# Fitting a nanobody to a putative zinc ribbon protein

This site on a putative zinc ribbon domain-containing protein mixes oily side chains with acidic ones. A binder has to cover aromatic rings and methionine without stripping water from nearby carboxylates and leaving them unpartnered.

Target sequence, possibly one domain of the protein: MEICSACSMPLDNEGFVSLRKDGYVFCIYCVNENKEIKSCEDIFEGGIQYFINEEHFTRDYAEKVVRKNMYILPYWQNNPAACLEGDMLTDEEFQNLFKTS

Starting nanobody sequence: QVQLQESGGGLVQAGGSLRLSCAASGRTDGIVGMGWFRQAPGKEREFVATIRLISGVTYYTDSVKGRFTISRDNAKNTVYLQMNSLKPDDTAVYYCAAMVGFFLKSTTPENYNYWGQGTQVTVSS

Backbone model:
Amino acid sequence: MEICSACSMPLDNEGFVSLRKDGYVFCIYCVNENKEIKSCEDIFEGGIQYFINEEHFTRDYAEKVVRKNMYILPYWQNNPAACLEGDMLTDEEFQNLFKTS
Amino acid sequence: QVQLQESGGGLVQAGGSLRLSCAASGRTDGIVGMGWFRQAPGKEREFVATIRLISGVTYYTDSVKGRFTISRDNAKNTVYLQMNSLKPDDTAVYYCAAMVGFFLKSTTPENYNYWGQGTQVTVSS
Repeated sequence: MEICSACSMPLDNEGFVSLRKDGYVFCIYCVNENKEIKSCEDIFEGGIQYFINEEHFTRDYAEKVVRKNMYILPYWQNNPAACLEGDMLTDEEFQNLFKTS
Repeated sequence: QVQLQESGGGLVQAGGSLRLSCAASGRTDGIVGMGWFRQAPGKEREFVATIRLISGVTYYTDSVKGRFTISRDNAKNTVYLQMNSLKPDDTAVYYCAAMVGFFLKSTTPENYNYWGQGTQVTVSS
């Protein structure tokens, strides 16, 4: 399953894809009206609000989850950003969020 | 690569109870949400109840609040729907569904990747 290079949103619906550039793919929530990727801060805050709203995480925990999630994605590995400097989940903690078995 | 198997449907008198089960098998890693949708004849499939598998947070459509309870057993990859105080309007095919990955809303059927075959619930007066 293809995922957004900046936020990991699933892209199994082609209508969710906004931009394919430089070997990356970006979802409609990570790209602005000018076909430019949004700032790290905007994408980070959007992810935090998702986990607060959908999983009822505290803000502190949601920050750690989203920072880890973005930090390991190819786009941010190649485009380091200050918004990802801070506390994040360990590798084990992060894997446990995405594990159902 | 995920199979969902519903069970527990049937015919019941109004005011009665049923418990639906949905067992997920296959490659279930990445499933973050499961739930129940229903479709009555001539109507669109509608959200009934969903549960987030990591947090346990639940969502219910208004017409079932206080009567239906969704729960999970993560060790068995199974979710349950306890349906109490059943009404004829609850008559429908009930579908189990599973969602992979984050950042999509749990109450929207288009966001679910895997679907069971459905189980009929019929509530007679």

Numbering runs sequentially along each chain and follows no antibody scheme. The nanobody starts with CDR1 beside target Phe98, CDR2 around target Glu55, and CDR3 across target Met9, Tyr50 and Phe51. Each step tests a replacement against the working design, the best one so far. All structures and effects come from computer modelling, with no experimental confirmation.

## Step 1: p.Gly30Ile

Relative to the working design, would p.Gly30Ile in CDR1 be expected to raise or lower binding?

Prediction: Lower it, most likely. Binder Gly30 forms a backbone-to-backbone hydrogen bond with target Phe98, whereas isoleucine keeps no steady contact. Elsewhere, binder Asn74 reaches target Thr100, but binder Val57 leaves target Glu55. A branched side chain may prevent the close backbone approach that glycine allows. Gly30 stays.

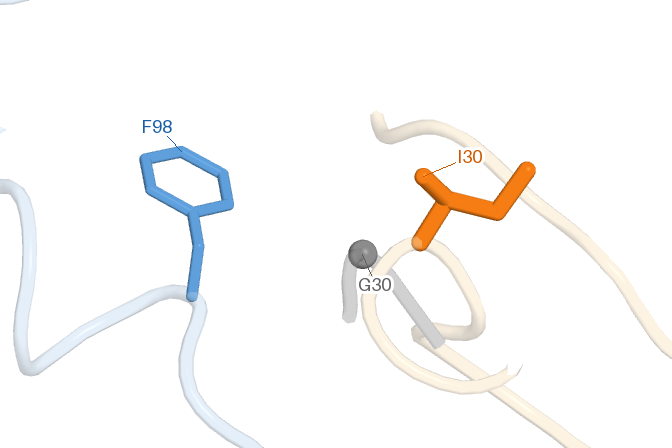
The p.Gly30Ile replacement beside target Phe98, with the old side chain gray, the new one orange and target residues blue. Only one of the repeated predictions is pictured each time, with dashes for its possible hydrogen bonds; only those that persist from model to model count as bonds in the text.

## Step 2: p.Phe103Met

Which direction does binding move with p.Phe103Met in CDR3?

Prediction: Steeply downward. Binder Phe103 rests against target Cys7, Met9, Tyr50 and Phe51, and its backbone hydrogen-bonds to Tyr50. With methionine, the model cannot place the nanobody reliably, so no new contacts can be read. A flexible chain is probably a poor substitute for a flat ring, even though both are hydrophobic. Phe103 remains.

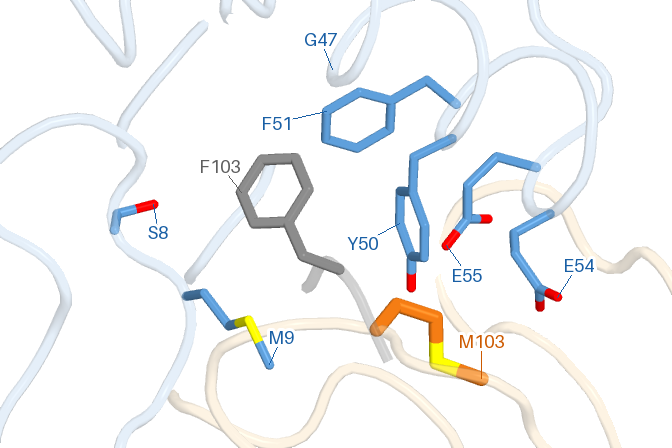
The p.Phe103Met variant, laid onto the earlier design's pose, near target Met9, Tyr50 and Phe51.

## Step 3: p.Val32Thr

In which direction does p.Val32Thr in CDR1 push binding?

Prediction: Upward. Binder Val32 has no lasting contact with the target, while threonine settles against target Phe98. The side chains are similar in shape, with a hydroxyl replacing a methyl, so a small shift in the loop may account for the new contact. Thr32 joins the working design.

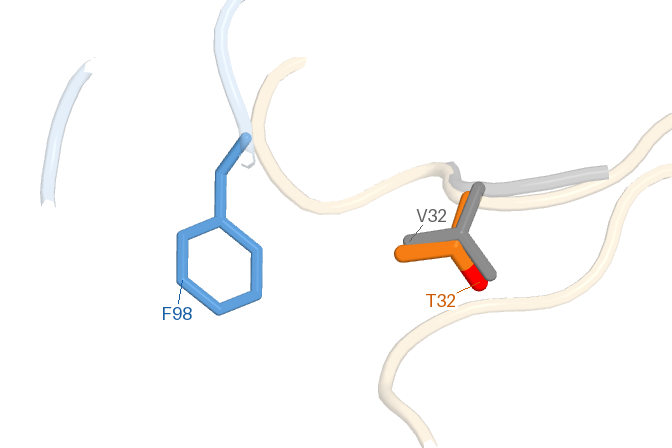
The p.Val32Thr replacement next to target Phe98.

## Step 4: p.Leu104Arg

Is binding diminished in the CDR3 variant p.Leu104Arg?

Prediction: No; it is enhanced. Binder Leu104 lies against target Met9, Pro10 and Phe16, with a backbone hydrogen bond to target Tyr50. Arginine preserves these and adds a salt bridge to target Asp12 and a hydrogen bond to the Pro10 backbone, although binder Val100 leaves target Met1. Its long hydrocarbon stem seems to do leucine's job while the charged tip reaches polar partners. Arg104 is carried forward.

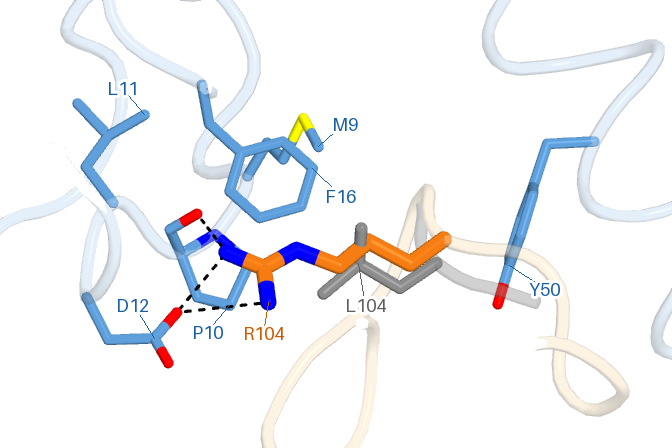
The p.Leu104Arg replacement among target Met9, Pro10, Asp12, Phe16 and Tyr50.

## Step 5: p.Arg104Ile

True or false: compared with the working design, p.Arg104Ile changes binding very little.

Prediction: False; binding deteriorates sharply. Isoleucine retains only the packing against target Met9 and the backbone bond to target Tyr50, giving up arginine's contacts with target Pro10, Asp12 and Phe16. Binder Val100 returns to target Met1. Since uncharged leucine does reach Pro10 and Phe16, isoleucine's branching near the backbone probably compounds the loss of charge. Arg104 stays.

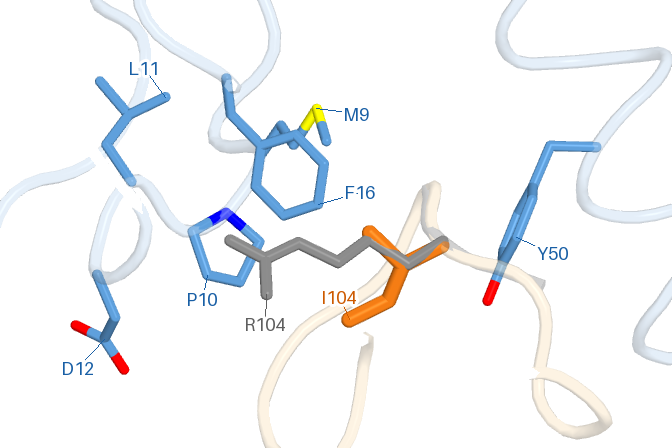
The p.Arg104Ile replacement with target Met9, Pro10, Asp12 and Phe16.

## Step 6: p.Asn111Tyr

Would p.Asn111Tyr in CDR3 be expected to strengthen or weaken binding?

Prediction: Neither; it would likely leave binding about the same. Binder Asn111 only grazes target Phe16. Tyrosine leans on that ring and hydrogen-bonds to target Tyr29, but these additions may be too peripheral to matter. The replacement is not kept.

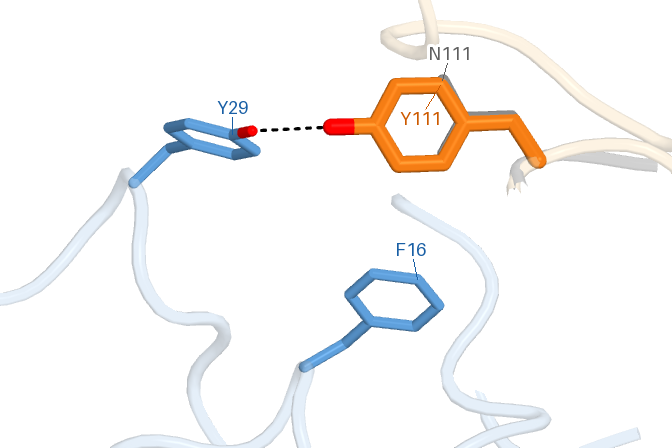
The p.Asn111Tyr replacement near target Phe16 and Tyr29.

## Step 7: p.Glu110Asp

Which way does binding move with p.Glu110Asp in CDR3?

Prediction: Nowhere; it stays essentially flat. Both acids make only glancing contact with target Phe16, so shortening the side chain presumably disturbs little. Binder Val100 regains target Met1 without evident benefit. The working design keeps Glu110.

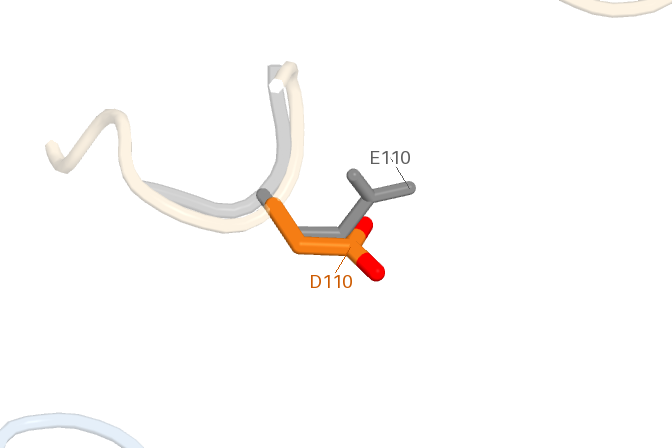
The p.Glu110Asp replacement, with no target residue close enough to be drawn.

## Step 8: p.Phe103Glu

In which direction does p.Phe103Glu push binding?

Prediction: Far downward. Binder Phe103 now contacts target Cys7, Met9, Gly47, Tyr50 and Phe51. Glutamate holds on to Met9 alone and loses the backbone bond to Tyr50, while binder Val100 again meets target Met1. A carboxylate is costly to remove from water, and this largely nonpolar pocket appears to offer nothing in return. Phe103 is retained.

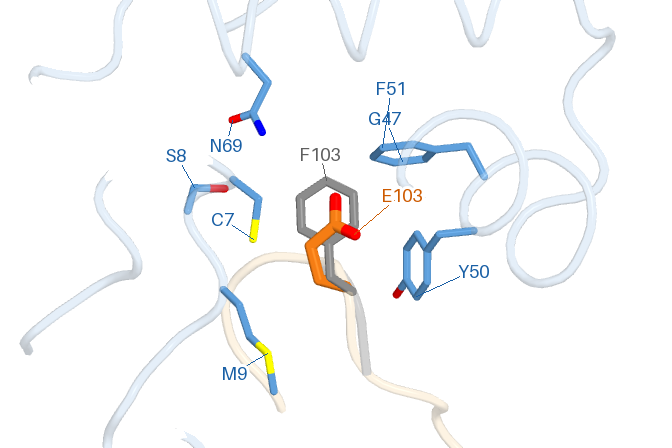
The p.Phe103Glu replacement amid target Cys7, Met9, Gly47, Tyr50 and Phe51.

## Step 9: p.Phe103Val

Is binding diminished in the p.Phe103Val variant?

Prediction: Yes, greatly. Valine still touches target Cys7 and Met9 and picks up target Tyr29. However, it loses phenylalanine's contacts with target Gly47, Tyr50 and Phe51, including the backbone bond. It is apparently too short to span the pocket, again suggesting that hydrophobicity alone is insufficient. Phe103 stays.

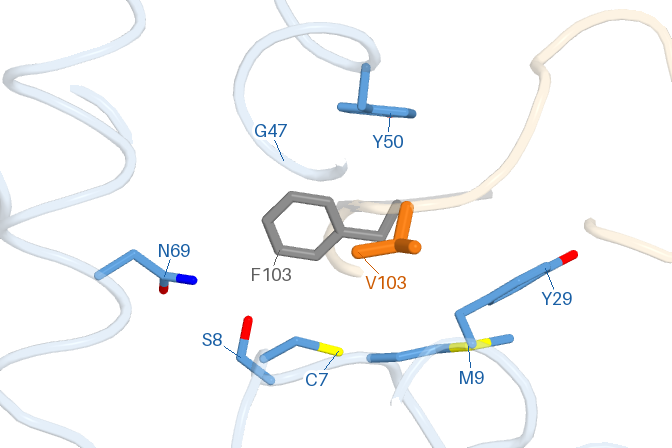
The p.Phe103Val replacement with target Cys7, Met9, Tyr29 and Tyr50.

## Step 10: p.Asn111Gly

True or false: p.Asn111Gly leaves binding nearly unchanged.

Prediction: False; binding improves. Asparagine's faint contact with target Phe16 disappears, and binder Ser106 loses a backbone hydrogen bond to target Glu54. The contacts do not explain the gain. Glycine may let CDR3 bend in a way that neither asparagine nor tyrosine favors, but that is conjecture. Gly111 enters the working design.

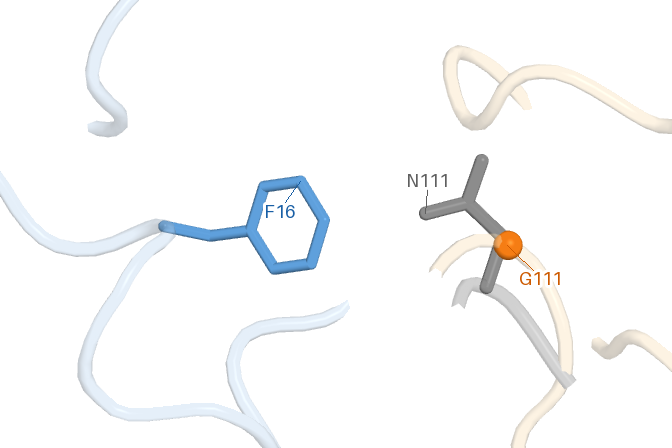
The p.Asn111Gly replacement near target Phe16.

## Step 11: p.Phe102Ser

Relative to the working design, would p.Phe102Ser in CDR3 be expected to raise or lower binding?

Prediction: Lower it, most likely by a wide margin. Binder Phe102 nestles among the rings of target Tyr50, Phe51 and Phe98. With serine, no trustworthy arrangement of the complex emerges. A small polar side chain presumably cannot fill this aromatic cluster. Phe102 remains.

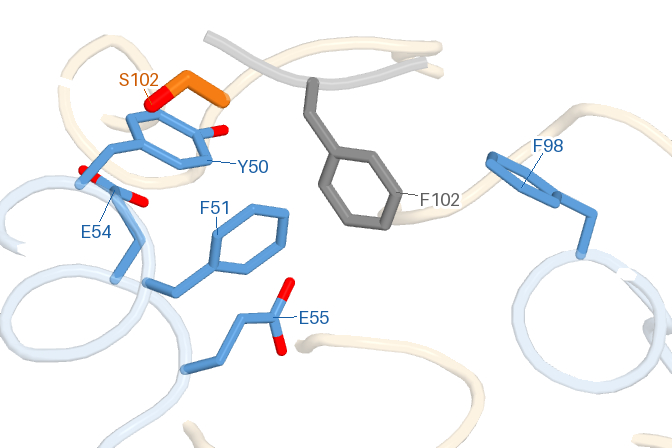
The p.Phe102Ser variant, laid onto the earlier design's pose, near target Tyr50, Phe51 and Phe98.

## Step 12: p.Arg52Lys

Which direction does binding move with p.Arg52Lys in CDR2?

Prediction: Nowhere; it stays roughly level. Binder Arg52 lies along target Glu55 and forms a salt bridge with it. Lysine does likewise, adding a salt bridge to target Glu54 and a hydrogen bond to target Tyr50, but binder Gly30 loses its bond to target Phe98. These changes may offset each other, and either positive side chain seems to suit the acidic patch. Arg52 is kept.

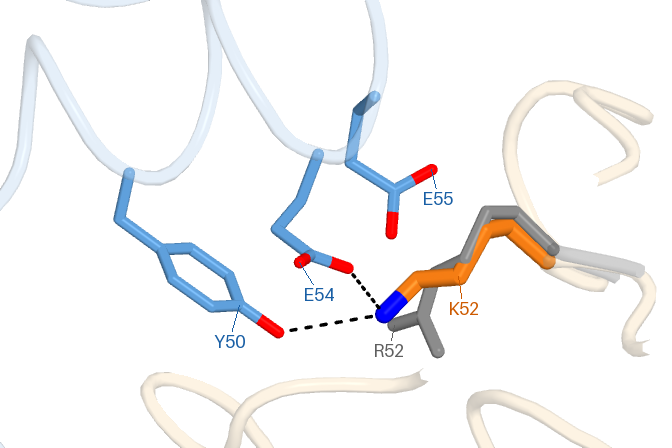
The p.Arg52Lys replacement facing target Tyr50, Glu54 and Glu55.

## Step 13: p.Phe102Asn

In which direction does p.Phe102Asn push binding?

Prediction: Sharply downward. Asparagine touches the same target rings as phenylalanine: Tyr50, Phe51 and Phe98. Binder Arg52 gains a hydrogen bond to target Tyr50 and binder Ile54 reaches target Phe98, while binder Gly30 loses its backbone bond to that residue. Having the same neighbors need not mean fitting as well, and a polar amide probably cannot replace a broad nonpolar face. Phe102 stays.

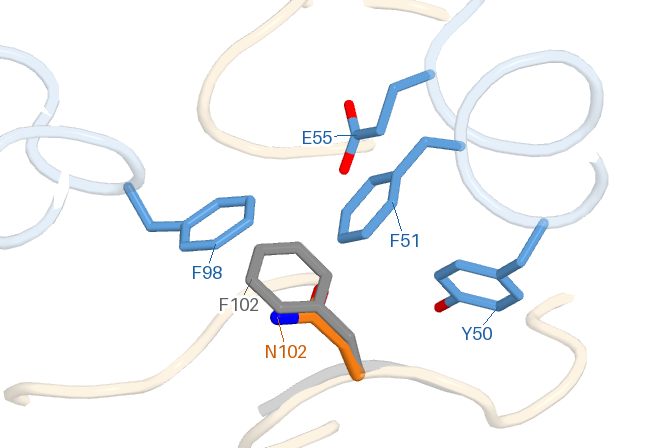
The p.Phe102Asn replacement among target Tyr50, Phe51 and Phe98.

## Step 14: p.Ile54Phe

Is binding diminished in the CDR2 variant p.Ile54Phe?

Prediction: No; it is enhanced. Binder Ile54 contacts only target Leu97, whereas phenylalanine also reaches target Phe57 and Asn96. In addition, binder Phe102 meets target Leu97, and framework residue Asn74 meets target Thr100. The larger ring plausibly covers surface that isoleucine leaves open. Phe54 is adopted.

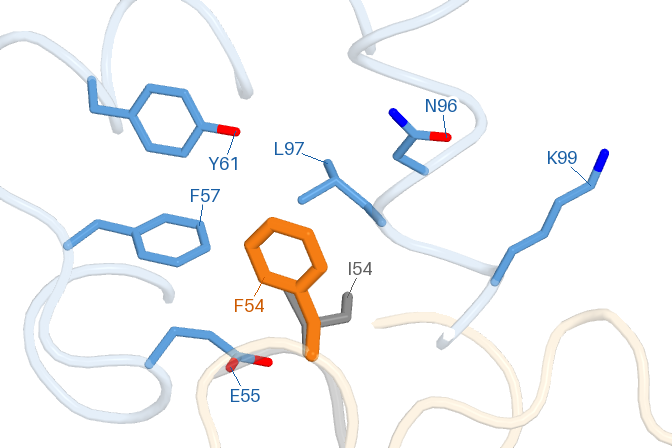
The p.Ile54Phe replacement beside target Phe57, Asn96 and Leu97.

## Step 15: p.Gly30Ile

True or false: tried again on the current working design, p.Gly30Ile changes binding very little.

Prediction: False; binding deteriorates. Glycine's backbone hydrogen bond to target Phe98 is lost again, and isoleucine merely brushes that residue. The same result in a different background supports the idea that this position has little room for bulk. Gly30 remains.

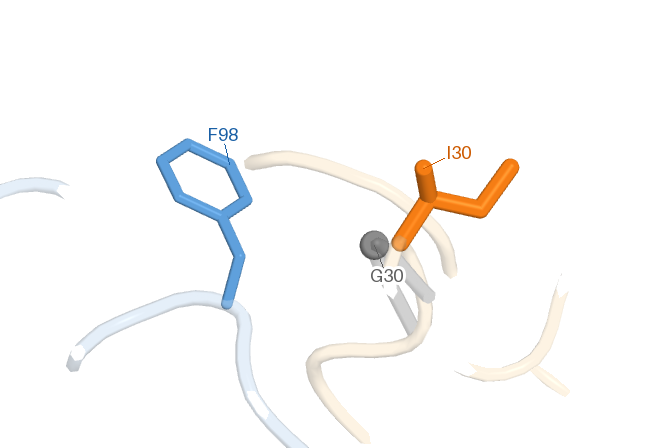
The p.Gly30Ile replacement next to target Phe98.

## Step 16: p.Phe103Trp

Would p.Phe103Trp be expected to raise or lower binding?

Prediction: Lower it, most likely. Tryptophan keeps phenylalanine's contacts with target Cys7, Met9, Gly47, Tyr50 and Phe51, including the backbone bond. It also hydrogen-bonds to target Ser8 and the Cys7 backbone. These contacts do not account for the decline, though the larger ring may crowd the pocket. The drop is milder than with methionine, glutamate or valine, consistent with a preference for aromatic shape. Phe103 stays.

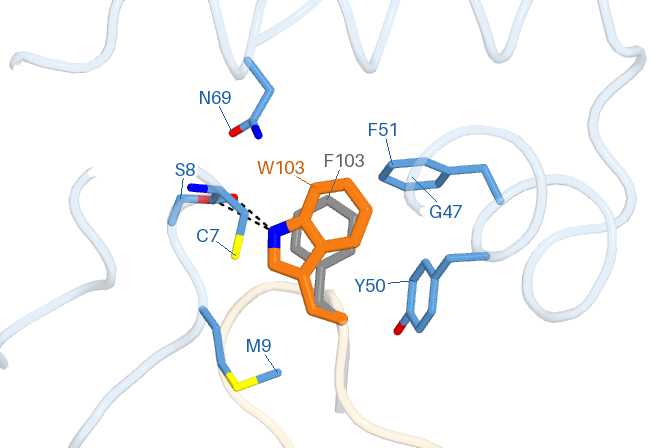
The p.Phe103Trp replacement amid target Cys7, Ser8, Met9, Tyr50 and Phe51.

## The resulting design

The best design overall is p.Val32Thr+p.Ile54Phe+p.Leu104Arg+p.Asn111Gly. It is predicted to bind far better than the starting nanobody, and its interface is modelled with confidence.

Final sequence: QVQLQESGGGLVQAGGSLRLSCAASGRTDGITGMGWFRQAPGKEREFVATIRLFSGVTYYTDSVKGRFTISRDNAKNTVYLQMNSLKPDDTAVYYCAAMVGFFRKSTTPEGYNYWGQGTQVTVSS

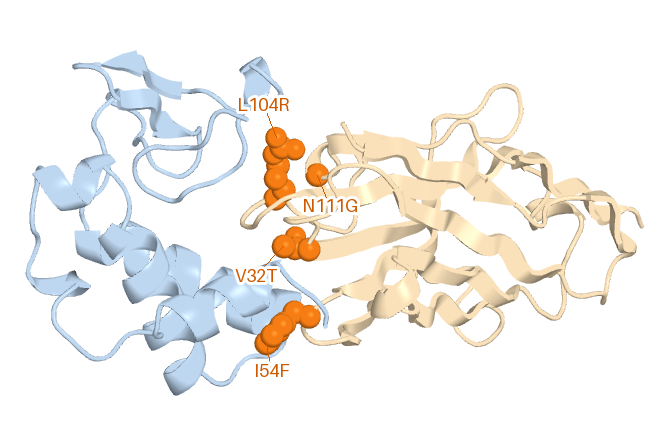
The whole final complex, with the target pale blue, the binder pale orange and side chains that differ from the start as orange spheres.

## What this target wants from a binder

The predictions favor an aromatic core: binder Phe102 among target Tyr50, Phe51 and Phe98, and binder Phe103 between target Met9, Tyr50 and Phe51. They also favor a ring at binder position 54, against target Phe57 and Leu97.

Around that core, they favor positive side chains facing the acids. Binder Arg104 combines packing with a salt bridge to target Asp12, and arginine or lysine at binder position 52 pairs with target Glu55. Binder Ser55, Tyr59, Ser106 and Asn113 supply further modelled hydrogen bonds, though no step tests them. Small residues do best elsewhere, with binder Gly30 and Thr32 beside target Phe98, and glycine at binder position 111.

The predictions argue against small polar residues at binder position 102, any of the tested substitutes for Phe103, and isoleucine at 30 or 104. Extra contacts alone are an unreliable guide, since binder Tyr111 and Trp103 both add hydrogen bonds without improving predicted binding.